Q: The target is a WGR domain-containing protein from Bertelyvirus, or possibly one domain of it. What is the site like?

A: It spans several strands and nearby loops, mixing aromatic, aliphatic and charged side chains. All structures and binding effects here are computed from modelled interfaces, not measured.

Q: Here is the target: MIPPPIVQDQHKVETYFVVHAQARSTKNGSVWPIYLAGDRVLKGWAQYPYHMTGDPPFRFQAIEAARAAAAKDTVGYKVENIVVTEHVVDTRTTIRTIDHRCTTT

And the starting 92-residue minibinder: GEPASREEVDRVLEEAEERAERVFARLFERLEDAGIDGPDAFQIAASIREYFVDGFIRGDERLERRAAEALESPNERPDLALEIVRRVLAEQ

This is the structural model for those sequences.
Amino acid sequence: MIPPPIVQDQHKVETYFVVHAQARSTKNGSVWPIYLAGDRVLKGWAQYPYHMTGDPPFRFQAIEAARAAAAKDTVGYKVENIVVTEHVVDTRTTIRTIDHRCTTT
Amino acid sequence: GEPASREEVDRVLEEAEERAERVFARLFERLEDAGIDGPDAFQIAASIREYFVDGFIRGDERLERRAAEALESPNERPDLALEIVRRVLAEQ
Repeated sequence: MIPPPIVQDQHKVETYFVVHAQARSTKNGSVWPIYLAGDRVLKGWAQYPYHMTGDPPFRFQAIEAARAAAAKDTVGYKVENIVVTEHVVDTRTTIRTIDHRCTTT
Repeated sequence: GEPASREEVDRVLEEAEERAERVFARLFERLEDAGIDGPDAFQIAASIREYFVDGFIRGDERLERRAAEALESPNERPDLALEIVRRVLAEQ
């Protein structure tokens, strides 16, 4: 008789917020996409799309923090068309025993 | 010597971040005033801010070298942009 595999099943839901917008130069009116960037600390607005070597979109844990950061005054450009997106990451982890060597003799 | 306390590290990080934001604003302004397109000036200023913040962890002498490497990407006026970066960093 073969014992059933051991199954551990964990369900985790994480929520974070990301901020995108457009920058408009106050000097000449040119427009380009931007996002609030940072890995572990918020660093500020960066050019959209971000580069592979640049910081990713910052993951705000609270929508109020994302809104407050997006509303800060800027110098030399205006922030327009602010979009805050909610990201819901639903992770299910299942662990199964493939090879079991607990032998009794 | 004794290693820096957690409070000392946190204070230095905050100072570096505040200085990095001032560097960003000054650099973006100077680059646009020199005729560099807004998106390019913004990318350069943001890259320097990123390196400035990260440079605290890796040491300050790497900041100018990292900036020079970032400016080697194709753009219309790499020499002009680098000179402006050097000047702004020297003013800090």

Each mutant alters the best binder so far, the parent. What happens with phenylalanine 24 to isoleucine, glutamate 32 to leucine and proline 39 to glycine?

A: Predicted binding is far weaker. In the parent, Phe24 rests against target Tyr77, Glu32 hydrogen-bonds to target Ser25, and Pro39 lies on target Trp32. The mutant cannot be placed reliably, and no single replacement can be blamed.

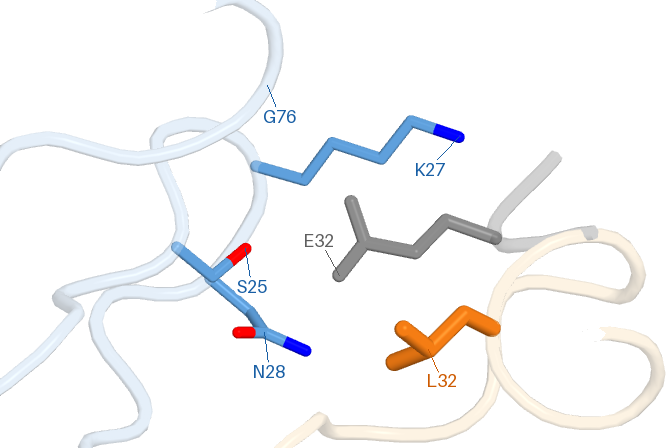
Glutamate 32 to leucine, with the old side chain gray, the new one orange, and target Ser25, Lys27, Asn28 and Gly76 blue. Each close-up shows one of several predicted models, with close polar atoms joined by dashes; the text goes by what most predictions agree on, which may be fewer bonds.

Q: Glutamate 50 to aspartate, with aspartate 79 to proline?

A: This mutant scores above the parent and takes its place. The shorter Asp50 gives up packing against target Gly54 and Asp55 and a hydrogen bond to the latter's backbone, yet stays near its negative charge. Position 79 has no lasting contact either way, so the contacts don't explain the gain.

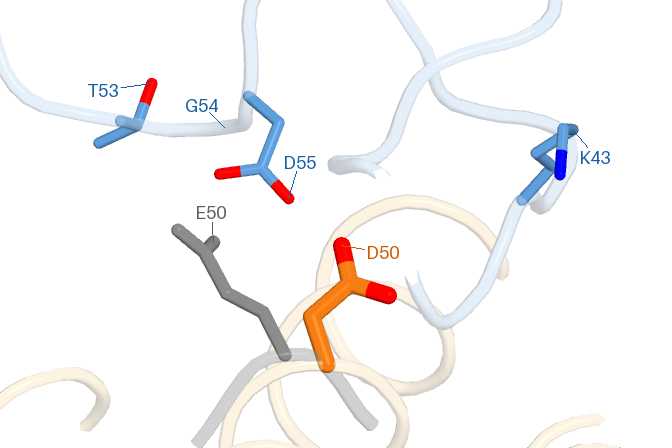
Glutamate 50 to aspartate, beside target Lys43, Gly54 and Asp55.

Q: Glutamate 32 to lysine and phenylalanine 42 to glutamate?

A: The calculation strongly disfavors them and gives no dependable pose. The parent's Phe42, on helix 2, nestles among target Trp32, Ile34, Trp45, Ala46, Gln47 and Tyr77. A charge probably suits that largely nonpolar patch poorly, and the new lysine may repel target Lys27.

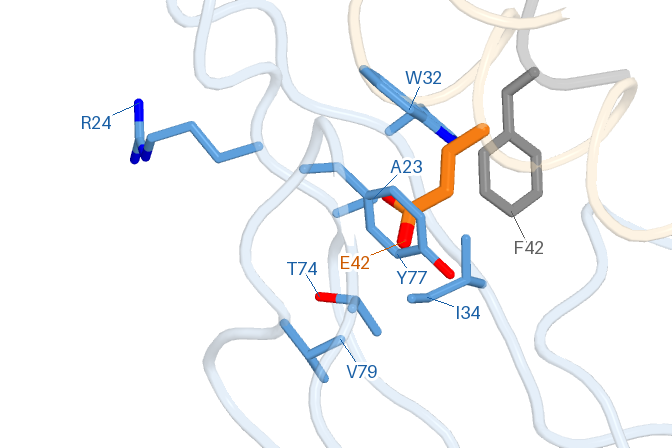
Phenylalanine 42 to glutamate, overlaid on the parent's pose near target Trp32, Ile34 and Tyr77.

Q: What about alanine 25 to serine, phenylalanine 42 to asparagine and serine 73 to alanine?

A: It is a much poorer predicted binder, with no clear placement. The parent's Ala25 touches target Val75, while its Ser73 has no steady partner. Asparagine is uncharged, but presumably too small and polar to stand in for the ring.

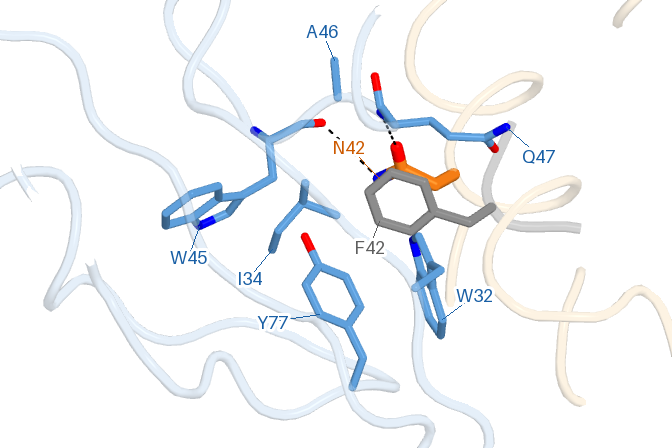
Phenylalanine 42 to asparagine, among target Trp32, Trp45 and Tyr77.

Q: Glutamate 17 to tyrosine, phenylalanine 24 to methionine and arginine 49 to glutamine?

A: That scores far below the parent. Tyr17 keeps contact with target Leu42 and adds a hydrogen bond to target Asp39. However, Met24 loses target Tyr77, and Gln49 loses arginine's packing against target Gly44 and its hydrogen bond to the target's Trp45 backbone. These losses seem to outweigh the gains, even with a new salt bridge from binder Asp10 to target Arg40.

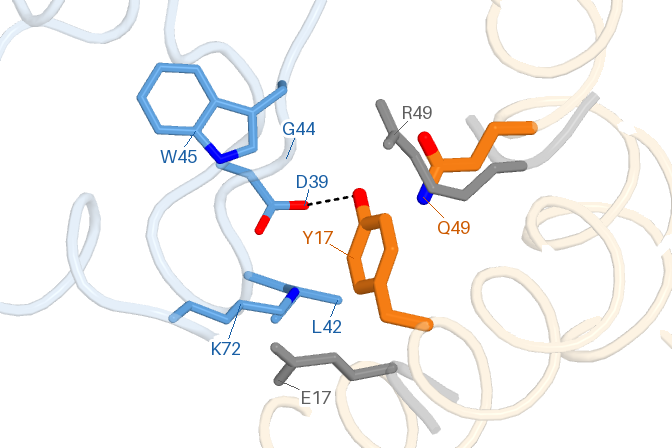
Glutamate 17 to tyrosine and arginine 49 to glutamine, with target Asp39, Leu42, Gly44 and Trp45.

Q: Leucine 13 to phenylalanine, phenylalanine 42 to alanine and arginine 49 to methionine?

A: This is predicted to bind much worse, and its position is uncertain. The parent's Leu13 sits against target Val41. Alanine probably leaves a gap at 42, and methionine cannot donate arginine's hydrogen bond.

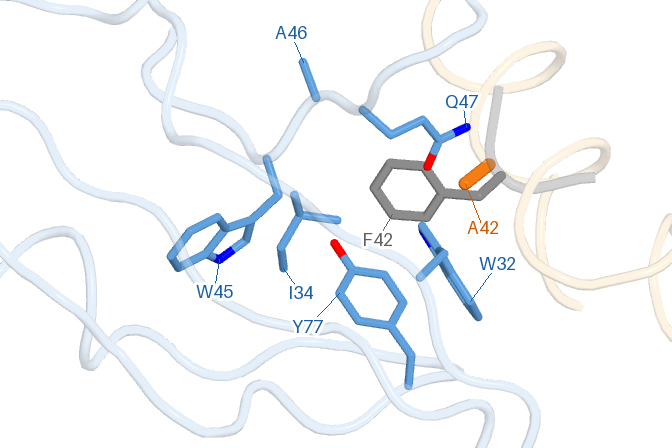
Phenylalanine 42 to alanine, facing target Trp32, Ile34, Trp45 and Tyr77.

Q: How do glutamate 32 to asparagine, aspartate 33 to glutamate and arginine 49 to methionine fare?

A: They are heavily disfavored, and no reliable complex emerges. The parent's Glu32 and Asp33 both engage target Lys27, the latter through a salt bridge. Changing their reach may disturb this, on top of losing the arginine.

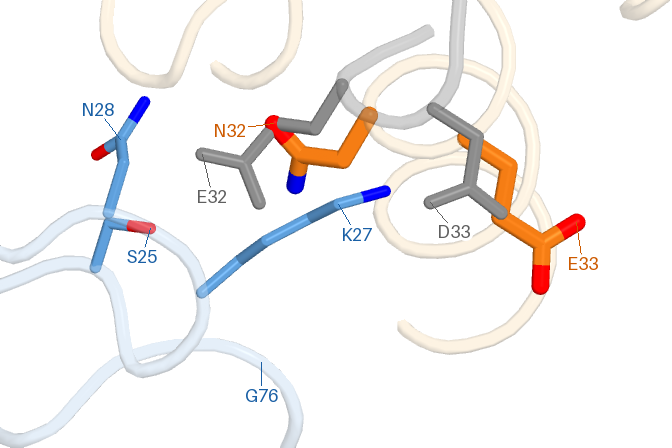
Glutamate 32 to asparagine and aspartate 33 to glutamate, near target Ser25 and Lys27.

Q: Phenylalanine 24 to asparagine, aspartate 37 to phenylalanine and valine 53 to isoleucine?

A: Predicted binding is much weaker, with the pose unresolved. The parent's Asp37, in a loop, has no regular contact, and its Val53 meets target Leu42. Losing the ring against target Tyr77 is a plausible cause, though it isn't isolated.

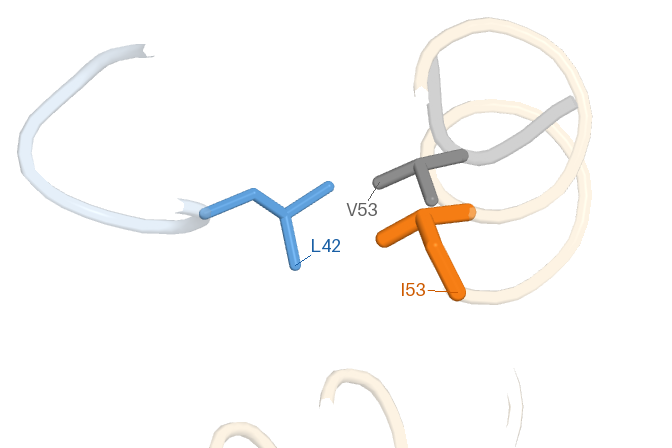
Valine 53 to isoleucine, beside target Leu42.

Q: Leucine 13 to glycine, glutamate 32 to aspartate and glycine 38 to tyrosine?

A: The mutant falls far below the parent in the calculation and lacks a trustworthy pose. Gly13 has no side chain to offer target Val41, Asp32 may fall short of target Ser25, and Tyr38 could crowd target Trp32, which the glycine only grazes.

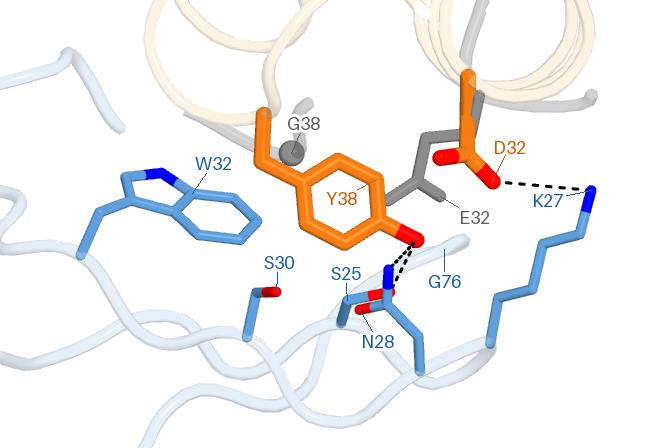
Glycine 38 to tyrosine and glutamate 32 to aspartate, with target Ser25, Lys27 and Trp32.

Q: And alanine 46 to threonine with proline 74 to phenylalanine?

A: Predicted binding is about the same, so the parent stays. Thr46, like alanine, only brushes the target. Phe74 gains packing against target His51 and Met52, without evident net benefit.

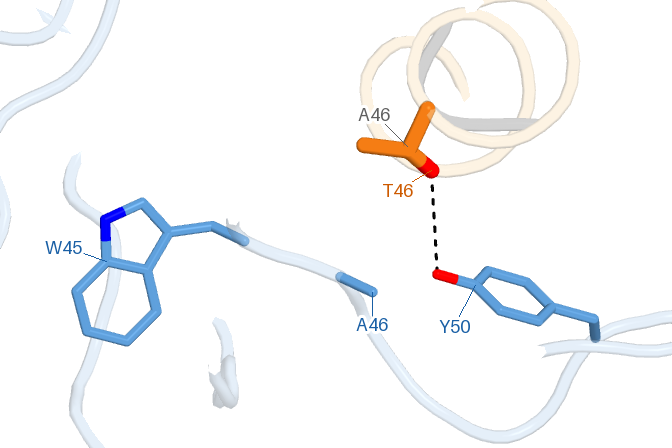
Alanine 46 to threonine, near target Trp45, Ala46 and Tyr50.

Q: Glutamine 43 to phenylalanine and arginine 49 to glutamate?

A: This one is predicted to bind worse. Phe43 trades glancing contacts for packing against target Tyr50, but Glu49 loses target Gly44 and Trp45. A carboxylate cannot donate arginine's hydrogen bond to the backbone, which may account for the decline.

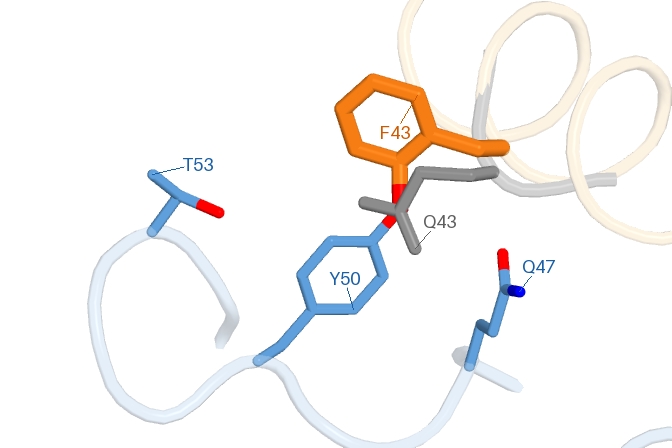
Glutamine 43 to phenylalanine, with target Gln47, Tyr50 and Thr53.

Q: Glutamate 17 to aspartate, proline 39 to valine and glutamine 43 to glycine?

A: It scores about level with the parent, which is retained. Asp17 exchanges contact with target Leu42 for a salt bridge to target Lys72. Val39 preserves proline's packing against target Trp32 and its backbone hydrogen bond to target Gln47, while binder position 43 remains marginal.

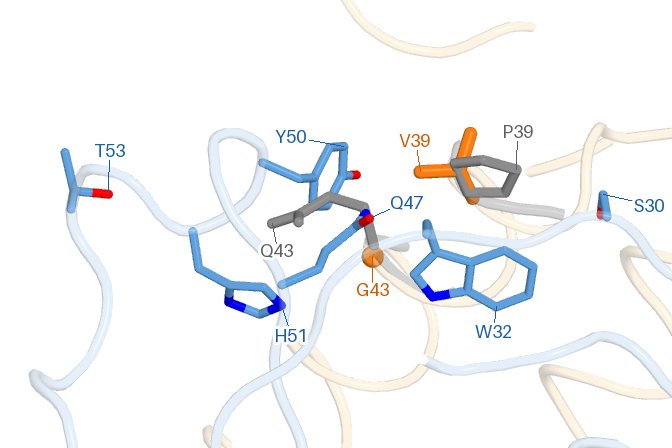
Proline 39 to valine and glutamine 43 to glycine, near target Trp32 and Gln47.

Q: Phenylalanine 28 to asparagine, glycine 38 to valine and arginine 49 to tryptophan?

A: The result is a far poorer predicted binder with no settled orientation. The parent's Phe28 lies against target Trp32, Gly76 and Tyr77. Asparagine would likely cover them poorly, and the added bulk at 38 and 49 may not fit.

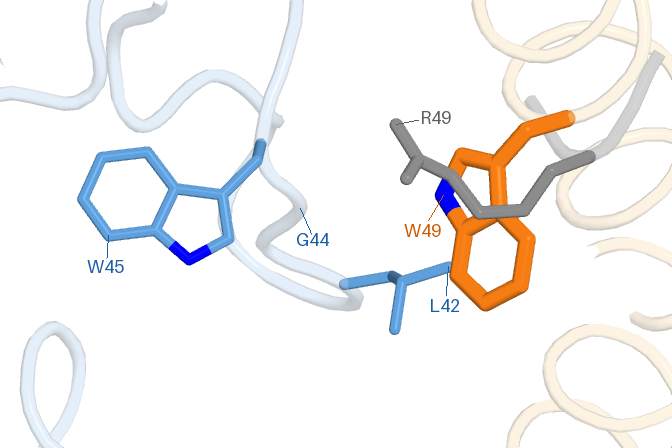
Arginine 49 to tryptophan, overlaid on the parent's pose beside target Leu42, Gly44 and Trp45.

Q: What about glutamate 17 to glutamine, proline 74 to phenylalanine and glutamate 83 to arginine?

A: Predicted binding is stronger, and this becomes the parent. Where Glu17 simply rests against target Leu42, Gln17 hydrogen-bonds to that residue's backbone. An amide can donate as well as accept, which may help. Phe74 and Arg83 make no consistent target contact, but indirect contributions cannot be excluded.

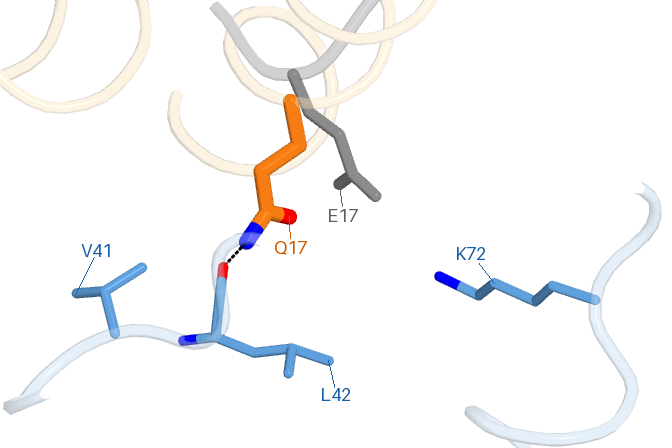
Glutamate 17 to glutamine, with target Val41, Leu42 and Lys72.

Q: Phenylalanine 24 to leucine, alanine 25 to serine and phenylalanine 74 to leucine?

A: They score far below the new parent. Ser25 still meets target Val75 and position 74 stays unengaged, but Leu24 loses target Tyr77. Binder Arg49 also loses this parent's hydrogen bond to the target's Lys43 backbone. Being nonpolar seems insufficient at 24.

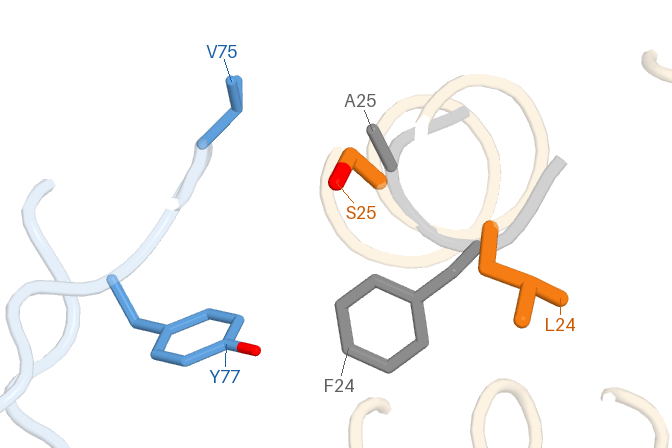
Alanine 25 to serine and phenylalanine 24 to leucine, beside target Val75 and Tyr77.

Q: Phenylalanine 42 to glutamate and arginine 49 to leucine?

A: The pair is sharply disfavored by the calculation, leaving no credible pose. It removes both the ring in the target's aromatic patch and the side chain that bonds to the backbone of target Lys43 and Trp45.

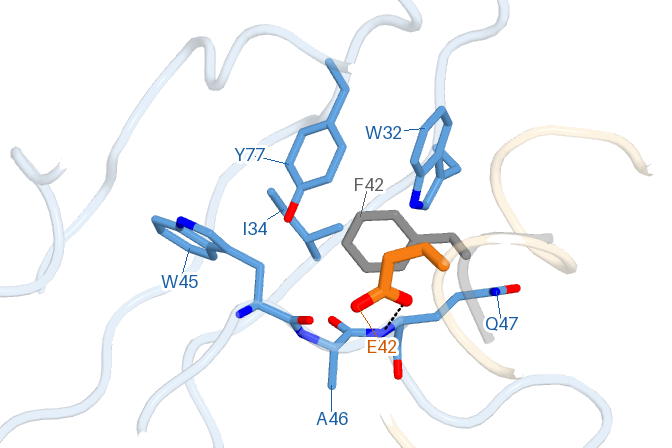
Phenylalanine 42 to glutamate, among target Trp32, Trp45, Gln47 and Tyr77.

Q: Aspartate 40 to asparagine and aspartate 50 to glutamate?

A: There is little predicted change, and the parent stands. Asn40 only skims the target. Glu50 packs against target Gly54 and Asp55 instead of Lys43, still close to a like charge. Either acid appears acceptable there.

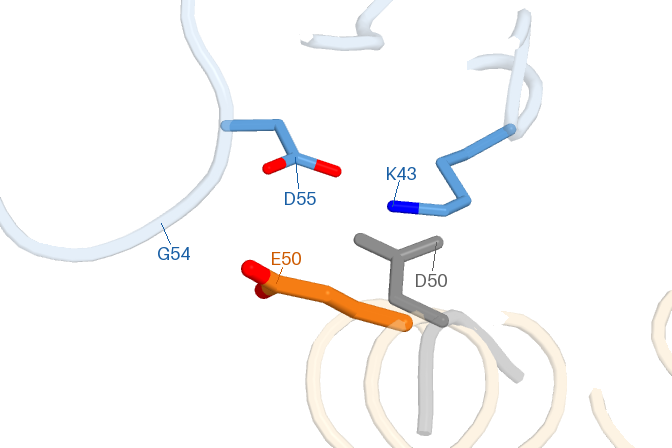
Aspartate 50 to glutamate, near target Lys43, Gly54 and Asp55.

Q: Phenylalanine 24 to glutamate together with phenylalanine 42 to glutamate?

A: This mutant is predicted to bind far worse. Glu24 hardly reaches target Tyr77. Glu42 still touches target Trp32 and Tyr77 and hydrogen-bonds to Gln47, but loses target Ile34, Trp45 and Ala46. New polar contacts probably cannot repay the cost of burying charge.

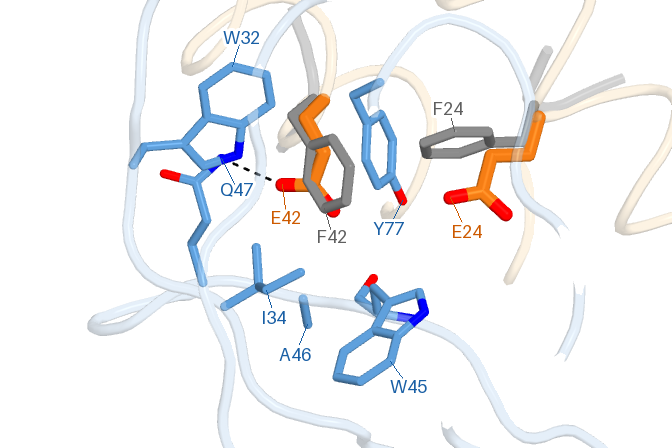
Phenylalanines 24 and 42 to glutamate, with target Trp32, Trp45, Gln47 and Tyr77.

Q: Phenylalanine 24 to isoleucine, aspartate 54 to lysine and phenylalanine 74 to tyrosine?

A: Predicted binding weakens greatly. Ile24 loses target Tyr77, and reversing the charge at 54 removes the salt bridge to target Lys43. Either loss could matter, while Tyr74 finds no steady partner.

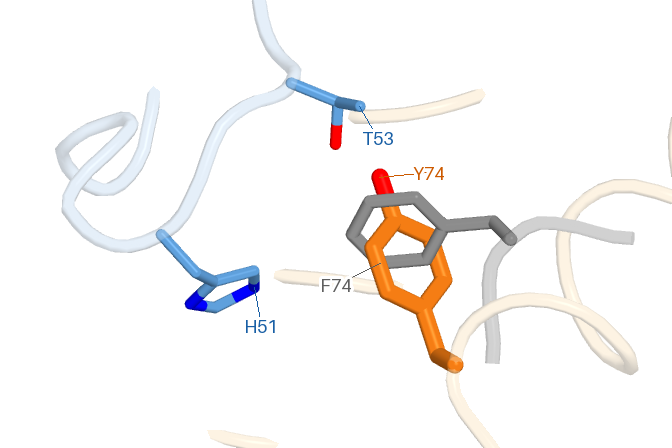
Phenylalanine 74 to tyrosine, with the parent overlaid on the mutant's pose near target His51 and Thr53.

Q: Which design is best overall?

A: The one carrying Gln17, Asp50, Phe74, Pro79 and Arg83. It is predicted to bind far better than the start, with a confidently modelled interface.

Its sequence is: GEPASREEVDRVLEEAQERAERVFARLFERLEDAGIDGPDAFQIAASIRDYFVDGFIRGDERLERRAAEALESFNERPPLALRIVRRVLAEQ

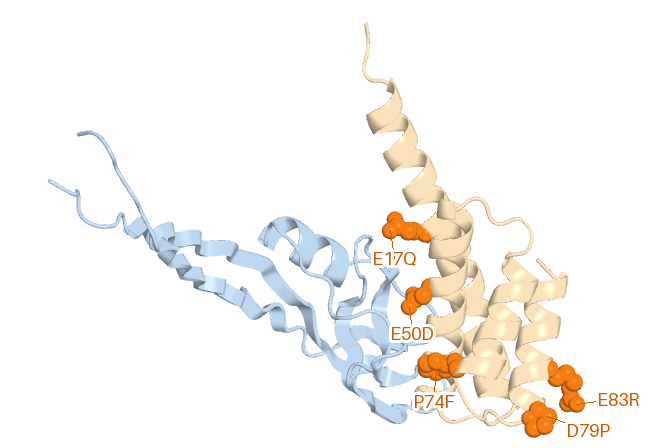
The final complex, with the target pale blue, the binder pale orange and side chains that differ from the start as orange spheres.

Q: So what does this target want from a binder?

A: The predictions favor phenylalanines at binder positions 24, 28 and 42, covering the patch around target Trp32 and Tyr77, and Arg49 bonding to the target's backbone. Around them they favor Glu32 and Asp33 by target Ser25 and Lys27, Asp54 opposite target Lys43, an amide at 17 and nonpolar side chains at 13, 53 and 57. Binder positions 40, 46, 50 and 74 look more tolerant.

They disfavor small or polar residues at 42, even aliphatic substitutes at 24, and the loss of Arg49 or of the acids paired with the target's lysines. Since every mutant combines replacements, each of these preferences is an inference.